Scientist: The target is a bacterial redoxin domain-containing protein: MFKKVIWTGLLLAFFAVWQFSGCSKKSNEGNSKTAGTSSKQTAGAAKTSANSQTPLNKMKTNPGTEKSVNNAAPENVLSANIKQYMKKLQIQAPIKSVEAMDFTGVNLNGETVKLSDYRGKVVFLNFWATWCPWCVKEMPSMQTLLEKMQKTNGKNFVILAVDAGESKSQVVKWLKDKNLKFDFVLDPKSQINGMYGVRGLPSTYIVRKNGRILGRAVGARDWATEASYKLFEALLKE

The starting nanobody, numbered sequentially like the target, is: QVQLVESGGGLVQAEGSLRLSCLVSGDIPGLGILGWYRQAPGKQREFVARIWYNGKTEYADSVRGRFTISKDNSKKTLYLQMGSLQPEDTAVYYCRLELFDEYWGQGTQVTVSS

Here is the predicted structure of the unmutated complex.
């Protein structure tokens, strides 16, 4: 019964995956959860590390003043409803309105995919890997969100799932018994991950129809919630 | 955690040149925006120059053509080359990194004497 031994070996390998709230291949320092951690120190003389000395760092830049005085890039202006849903989902908006950086990848069919090909659509840009338990844990709720949004909006809502650092054969093998309708993109050299500054998995960027970044979610979420549905419905009506 | 440390400030005569450096310790976000701001005594902090993650640069009108922003990703360093300096350029100059969060340096003093 050698087949049963092979199956037992596969199960053991699966449990060797390290688990965090975000998955990192080699993270000794989680990625960005510096939000909310205020490390304030009064530096001595010269200078030295910029620390979050609150008065100096916080008092100086008023967004309105920056715009009027400095020809600053536009602030990222969001409707109150969108802000509310983003807060509930712990989606962080960029400080300035920024265009999502375009990239070229290859899908599971060997076809070239560019992020710019999705202009006019709301893109759920997800970074994941087959070894990432929190990535896998959120995927059922991502599939539920996809189905709900596409029921009324068709392919105007897509999940673009960028696989971090794995080969096509690894991803295809893992997907064999999954019912996921995502658009998968390979990133075997982690170039797209690096471009987006992804330090931990899962990470999700939400890209609006005009190609601008709405926000970033670091770590897993339940995406099958009323706040999530309302957020993406609002973005789809833009 | 990201920390920003400016250097290269000092006293310089009008029409002189100076190069500021900002060392970024820690990981720079791939989509990060780096910039220089300045604050003269009794004034609000104002934008000087910015370099976007894609290499685009922007300048305040008051420094356009005199100042050049650049970065060296391998050295994790932002630069501001300042030429044709005038007394009105006297300020504390601050380095900024932003996109989702913002980080500021402690500043470096630039004094331009007439």
């Amino acid at each position: 019964m050698f087949k049963k031994v092979i199956w037992t070996g596969l199960l053991l390998a699966f449990f060797a995956v390290w688990q965090f709230s975000g998955c990192s291949k080699k993270s000794n320092e989680g990625n960005s959860k510096t939000a909310g951690t205020s490390s304030k120190q009064t530096a001595g003389a010269a200078k030295t590390s910029a620390n979050s000395q609150t008065p100096l760092n916080k008092m100086k830049t008023n967004p309105g003043t920056e715009k009027s005085v400095n020809n600053a890039a536009p602030e990222n202006v969001l409707s109150a409803n969108i802000k509310q849903y983003m807060k509930k989902l712990q989606i962080q908006a960029p400080i300035k309105s920024v265009e999502a950086m375009d990239f070229t990848g290859v899908n599971l069919n060997g076809e070239t995919v560019k992020l710019s090909d999705y202009r006019g659509k709301v893109v759920f840009l997800n970074f994941w890997a087959t070894w990432c338990p929190w990535c896998v844990k959120e995927m059922p709720s991502m599939q539920t969100l996809l189905e709900k949004m596409q029921k009324t909006n068709g392919k105007n809502f897509v999940i673009l799932a960028v696989d971090a650092g794995e080969s096509k054969s690894q991803v295809v093998k893992w997907l064999k018994d999954k019912n996921l309708k995502f658009d998968f993109v390979l990133d075997p050299k982690s170039q797209i991950n690096g471009m987006y500054g992804v330090r931990g998995l899962p990470s999700t960027y939400i890209v609006r129809k005009n190609g601008r970044i709405l926000g970033r979610a670091v770590g897993a979420r339940d995406w099958a919630t009323e706040a999530s549905y309302k957020l993406f419905e609002a973005l789809l009506k833009e | 955690q990201v920390q920003l440390v400016e250097s290269g400030g000092g006293l310089v005569q009008a029409e002189g040149s100076l190069r500021l450096s900002c060392l970024v310790s820690g990981d720079i976000p791939g989509l990060g925006i780096l910039g220089w701001y300045r604050q003269a005594p009794g004034k609000q902090r104002e934008f000087v120059a910015r370099i976007w993650y894609n290499g685009k640069t922007e300048y305040a009108d008051s420094v356009r053509g005199r100042f050049t922003i650049s970065k060296d990703n391998s050295k994790k360093t932002l630069y501001l080359q300042m030429g044709s300096l005038q007394p009105e350029d006297t300020a504390v100059y601050y380095c900024r990194l932003e996109l989702f969060d913002e980080y500021w340096g402690q500043g470096t003093q630039v004094t331009v004497s007439s």

Colleague: All structures and effects here are computed predictions, and real binding may differ.

Scientist: The first candidate combines G30->D and Y103->Q. In CDR1, G30 grazes target G194, M195 and G197, while Y103 in CDR3 has no steady contact. Is predicted binding lower or higher?

Colleague: Much lower, with no reliable placement on the target. A charged side chain may fit poorly where glycine sits, but either edit could be responsible.

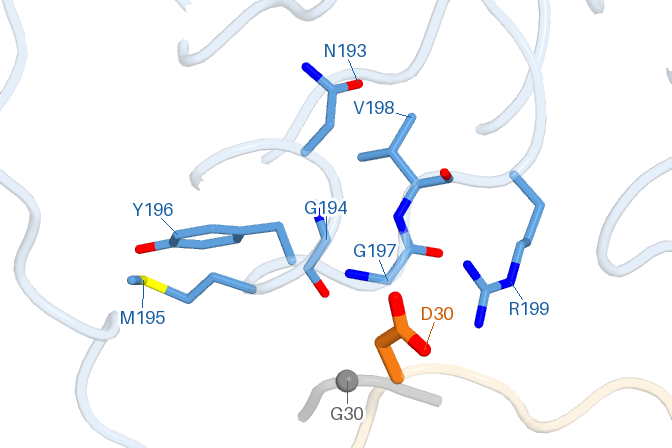
G30->D overlaid on the baseline pose near target G194, M195 and G197, with the old side chain gray, the new one orange and the target blue. Dashes in these pictures mark polar contacts in a single prediction; the discussion ignores those that don't recur across predictions.

Scientist: Y53 in CDR2 rests against target V98 and M101 and hydrogen-bonds to the E99 backbone. Where does Y53->D land relative to the baseline?

Colleague: Below it in predicted binding. D53 holds no steady contact, the pose moves, and binder W52 loses target V98. Aspartate probably cannot cover those nonpolar side chains as a ring does, and target E99 may repel it.

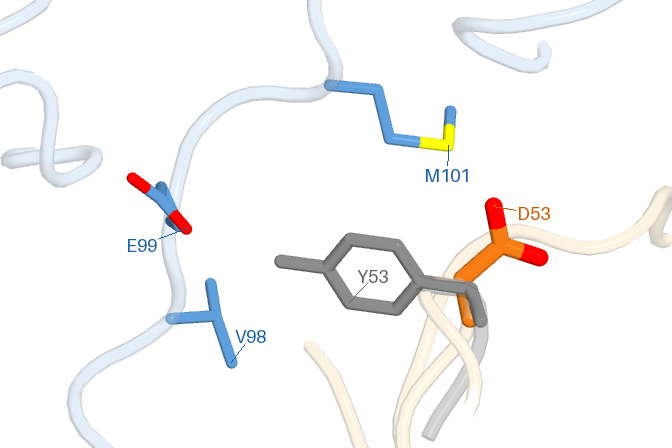
Y53->D beside target V98, E99 and M101.

Scientist: I28 in CDR1 just brushes target R199. What is the expected effect of I28->Y on binding?

Colleague: None. Y28 only skims target G197. In the shifted pose, binder E58 gains target A72, while binder W52 and Y53 lose V98. Position 28 seems peripheral, and I28 stays.

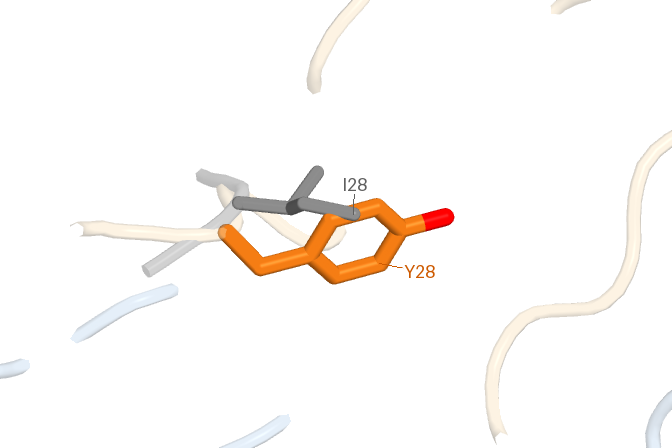
I28->Y with the old binder overlaid on the new pose, and no target residue near enough to draw.

Scientist: L31 in CDR1 nestles against target M101, Y196 and Y205. Is L31->M bad news for binding?

Colleague: No, good news: predicted binding rises. The pose adjusts, and M31 keeps those partners while adding target A100 and I213. Its longer, flexible chain probably fills this hydrophobic patch more fully. M31 enters the baseline.

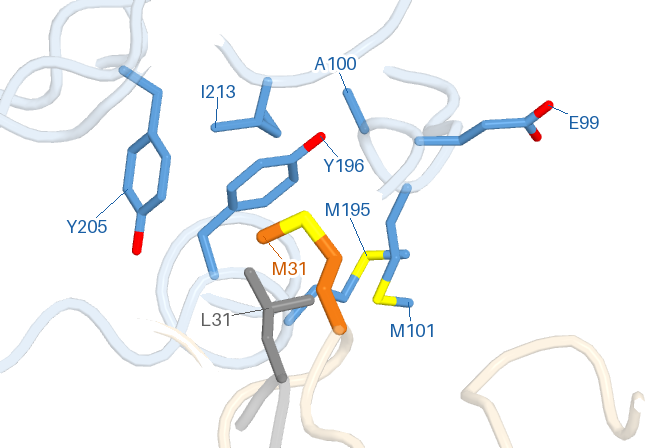
L31->M among target A100, M101, Y196, Y205 and I213.

Scientist: E58 in CDR2 lightly touches target N71, A72 and A73. Would E58->F bind less or more avidly than the baseline?

Colleague: About equally, by prediction. F58 leans on target N70 in a shifted pose, but this polar loop may offer an aromatic ring little reward. E58 remains.

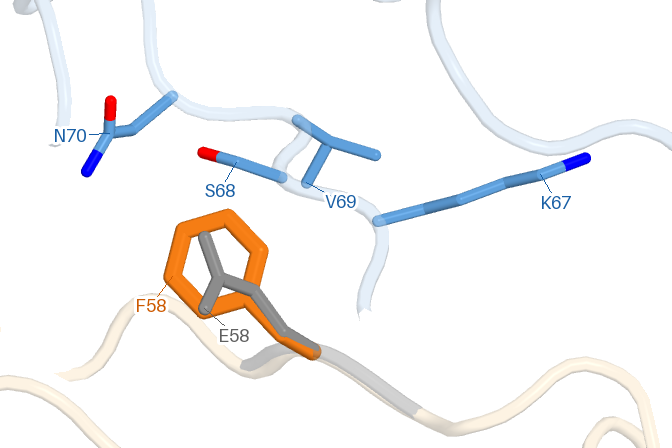
E58->F near target V69 and N70, with the old binder overlaid on the new pose.

Scientist: In the current baseline, G30 makes a backbone-to-backbone hydrogen bond with target M195. Is binding lower or higher after G30->P?

Colleague: Predicted to be much higher. Proline has no backbone NH and the bond disappears, but its ring lies against target M195 and G197. As the pose shifts, binder R50 and E98 gain packing on target K96 and I95, respectively, while some contacts go, including binder M31 with target Y205. Proline may hold CDR1 in a shape that suits this surface. P30 is carried forward.

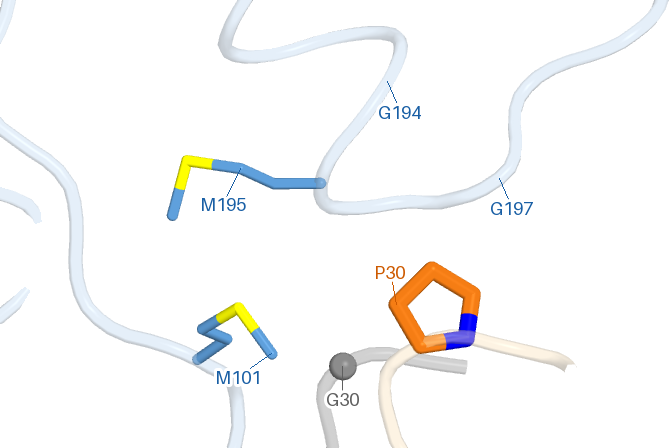
G30->P beside target M195 and G197.

Scientist: D101 in CDR3 now barely reaches target Q92 and I95. Where does D101->E land?

Colleague: On par with the baseline in predicted binding. The pose shifts and E101 also grazes target R216, but no salt bridge forms, so the extra length apparently adds little. D101 stays.

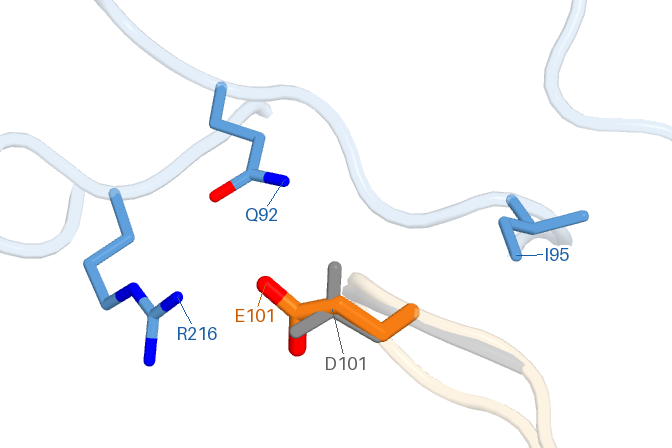
D101->E near target Q92, I95 and R216, with the old binder overlaid on the new pose.

Scientist: R50 in CDR2 forms a salt bridge with target E66 and lies against target K96, despite their like charges. A verdict on the expected effect of R50->G?

Colleague: Decline. G50 has no steady contact. In the altered pose, binder Y37 and W52 pick up target K96 and binder F47 gains A73, but binder R45 and W104 lose target M59. The salt bridge and packing probably outweigh any repulsion from K96.

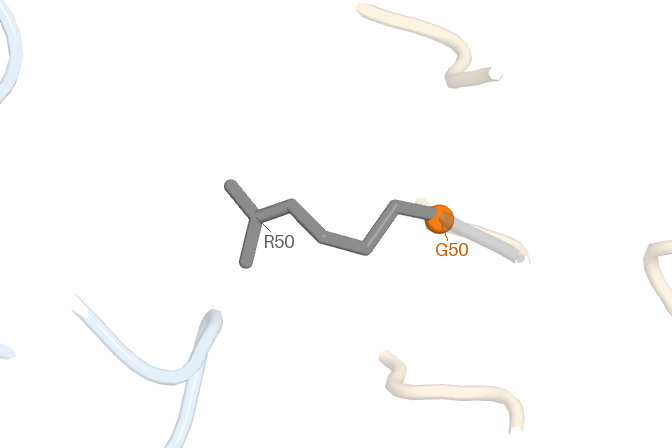
R50->G with the old binder overlaid on the new pose, and no target residue near enough to draw.

Scientist: Next come M31->W and D101->L together. M31 sits against target A100, M101, Y196 and I213, and D101 skims Q92 and I95. Is this pair bad news?

Colleague: Yes, predicted binding suffers badly, and no dependable pose emerges. Tryptophan may be too bulky for the space methionine fills, though leucine also removes a charge from CDR3 and could contribute.

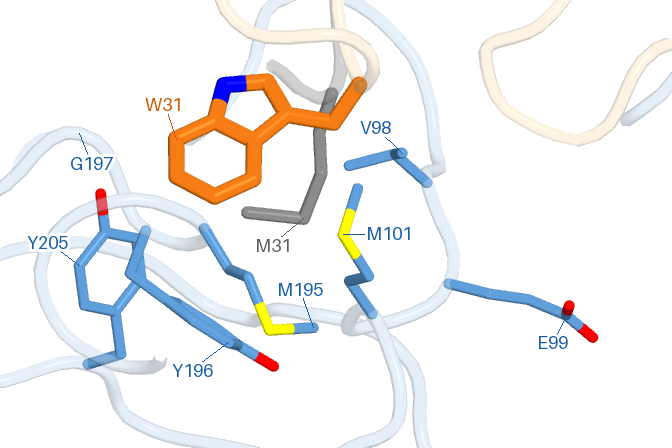
M31->W overlaid on the baseline pose near target M101, Y196 and Y205.

Scientist: Another candidate pairs M31->L, in that same hydrophobic patch, with E102->D in CDR3, where E102 brushes target K58, M59 and I95. Less or more avid than the baseline?

Colleague: Far less, the prediction says. L31 retains only target M101, and D102 rests on I95. The pose moves, with binder E98 losing target I95 and binder D101 bonding to Q92. Leucine's shorter reach is a plausible cause, given the earlier single edit, but E102->D may share the blame.

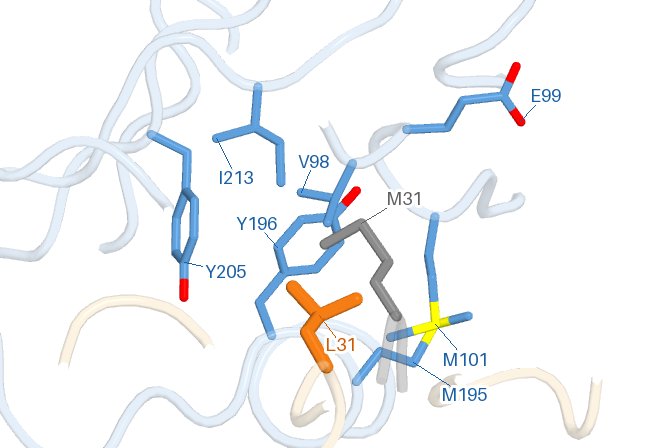
M31->L near target M101, Y196, Y205 and I213.

Scientist: Now P30->G with D101->E. P30 lies against target M195 and G197, while D101 grazes Q92 and I95. Lower or higher?

Colleague: Much lower predicted binding. G30 regains its backbone bond to target M195, E101 stays marginal, and the shifted pose costs binder W104 its contact with target M59. Since D101->E alone is neutral, losing proline is the likely cause.

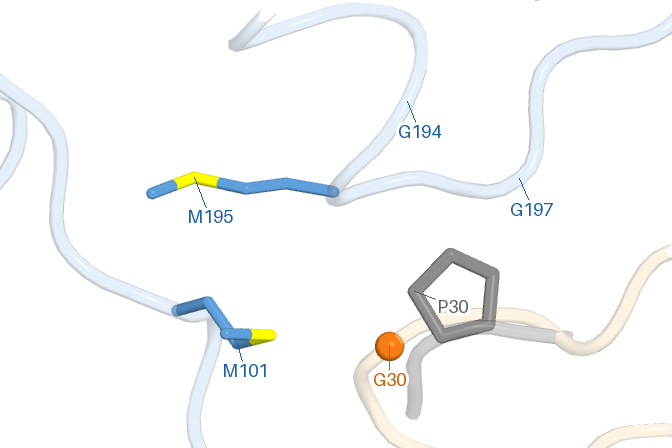
P30->G beside target M195 and G197.

Scientist: What about P30->T alone, replacing that ring against target M195 and G197? Where does it land?

Colleague: Far below the baseline, as modelled. T30 touches target M101 and M195 and makes the backbone bond to M195. Yet the pose changes, and binder R50, Y53 and E98 lose packing on target K96, V98 and I95, respectively. Proline's constrained shape seems to matter more than that hydrogen bond.

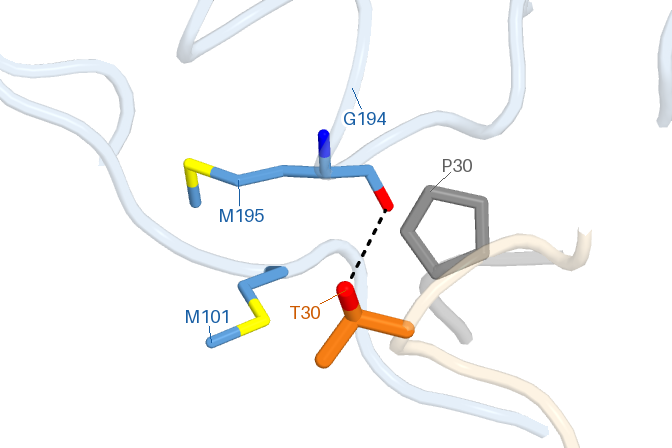
P30->T near target M101 and M195, with the old binder overlaid on the new pose.

Scientist: W52 in CDR2 hydrogen-bonds to the backbone of target S97, and Y103 has no steady partner. What is predicted for W52->R with Y103->W?

Colleague: Improvement. R52 keeps the S97 bond, and W103 makes no lasting contact either. In the new pose, binder Y53 actually loses target V98, and binder R45 and W104 lose M59. The contacts don't explain the gain, and neither edit can be credited separately. Both join the baseline.

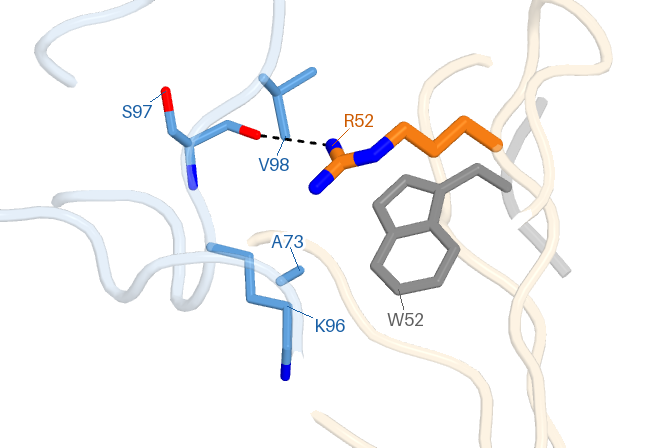
W52->R near target K96, S97 and V98.

Scientist: I33 in CDR1 contacts target K96 and V98. L99 in CDR3 also touches V98, and its backbone bonds to that of target I95. Is I33->Y with L99->D bad news?

Colleague: Yes, predicted binding drops sharply. Y33 adds target A73 and a bond to the S97 backbone, while D99 keeps the I95 bond but loses V98. The pose shifts, and binder R52 and Y53 lose their bonds to the target backbone. Tyrosine may displace R52, or aspartate may suit nonpolar V98 poorly, but the effects can't be separated.

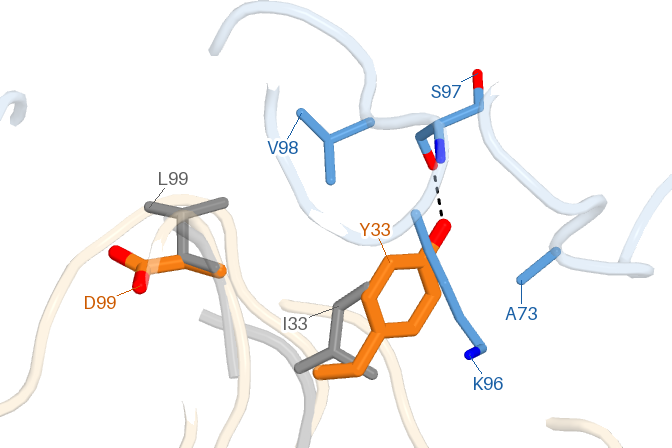
I33->Y with L99->D near target A73, K96, S97 and V98, with the old binder overlaid on the new pose.

Scientist: In CDR3, E98 forms a salt bridge with target K96. F100 bonds to target Q92 through backbone and packs among Q92, A93, P94, Y205, G215 and R216. Would E98->Q with F100->Q bind less or more avidly?

Colleague: Far less avidly, by prediction, with no trustworthy pose. The pair removes both the charge that complements K96 and a well-surrounded aromatic ring. Either loss could be decisive.

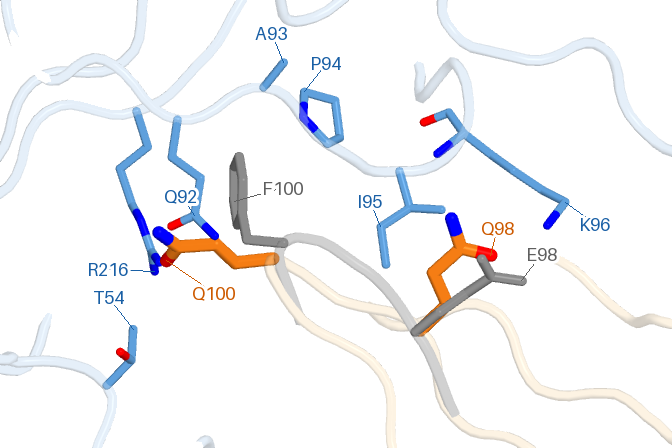
F100->Q and E98->Q overlaid on the baseline pose near target Q92, P94, K96 and R216.

Scientist: Which design is best overall?

Colleague: The one carrying G30->P, L31->M, W52->R and Y103->W. It has a confidently modelled interface and far better predicted binding than the start: QVQLVESGGGLVQAEGSLRLSCLVSGDIPPMGILGWYRQAPGKQREFVARIRYNGKTEYADSVRGRFTISKDNSKKTLYLQMGSLQPEDTAVYYCRLELFDEWWGQGTQVTVSS

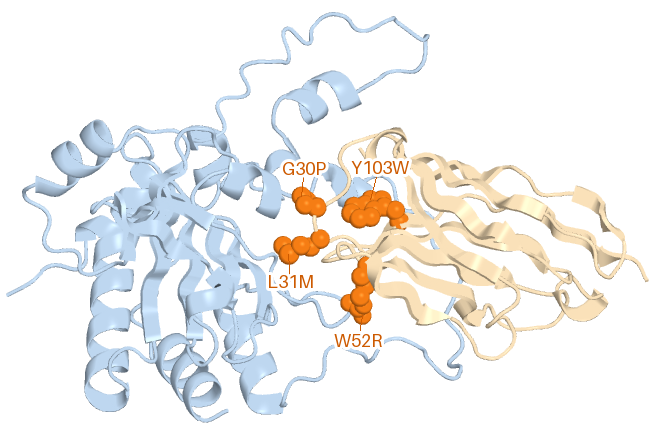
The final complex, with the target pale blue, the binder pale orange and the changed side chains as orange spheres.

Scientist: So what does this target want from a binder?

Colleague: In CDR1, the predictions favor rigid proline at 30 against target M195 and G197, and flexible, hydrophobic methionine at 31 against A100, M101, Y196 and I213. In CDR2, they favor arginine at 50 for target E66 and tyrosine at 53 against E99 and M101. Binder R52 and W103 are supported only as a pair.

Binder I33 and L99 cover target V98, E98 pairs with target K96, and F100 packs between target P94, Y205 and R216. These look worth keeping, though the evidence comes from paired edits. The substitutions at binder 28 and 58, and D101->E, matter little.

The predictions argue against glycine or threonine at 30, glycine at 50 and aspartate at 53. Less certainly, they disfavor tryptophan at 31 and polar replacements at 99 and 100.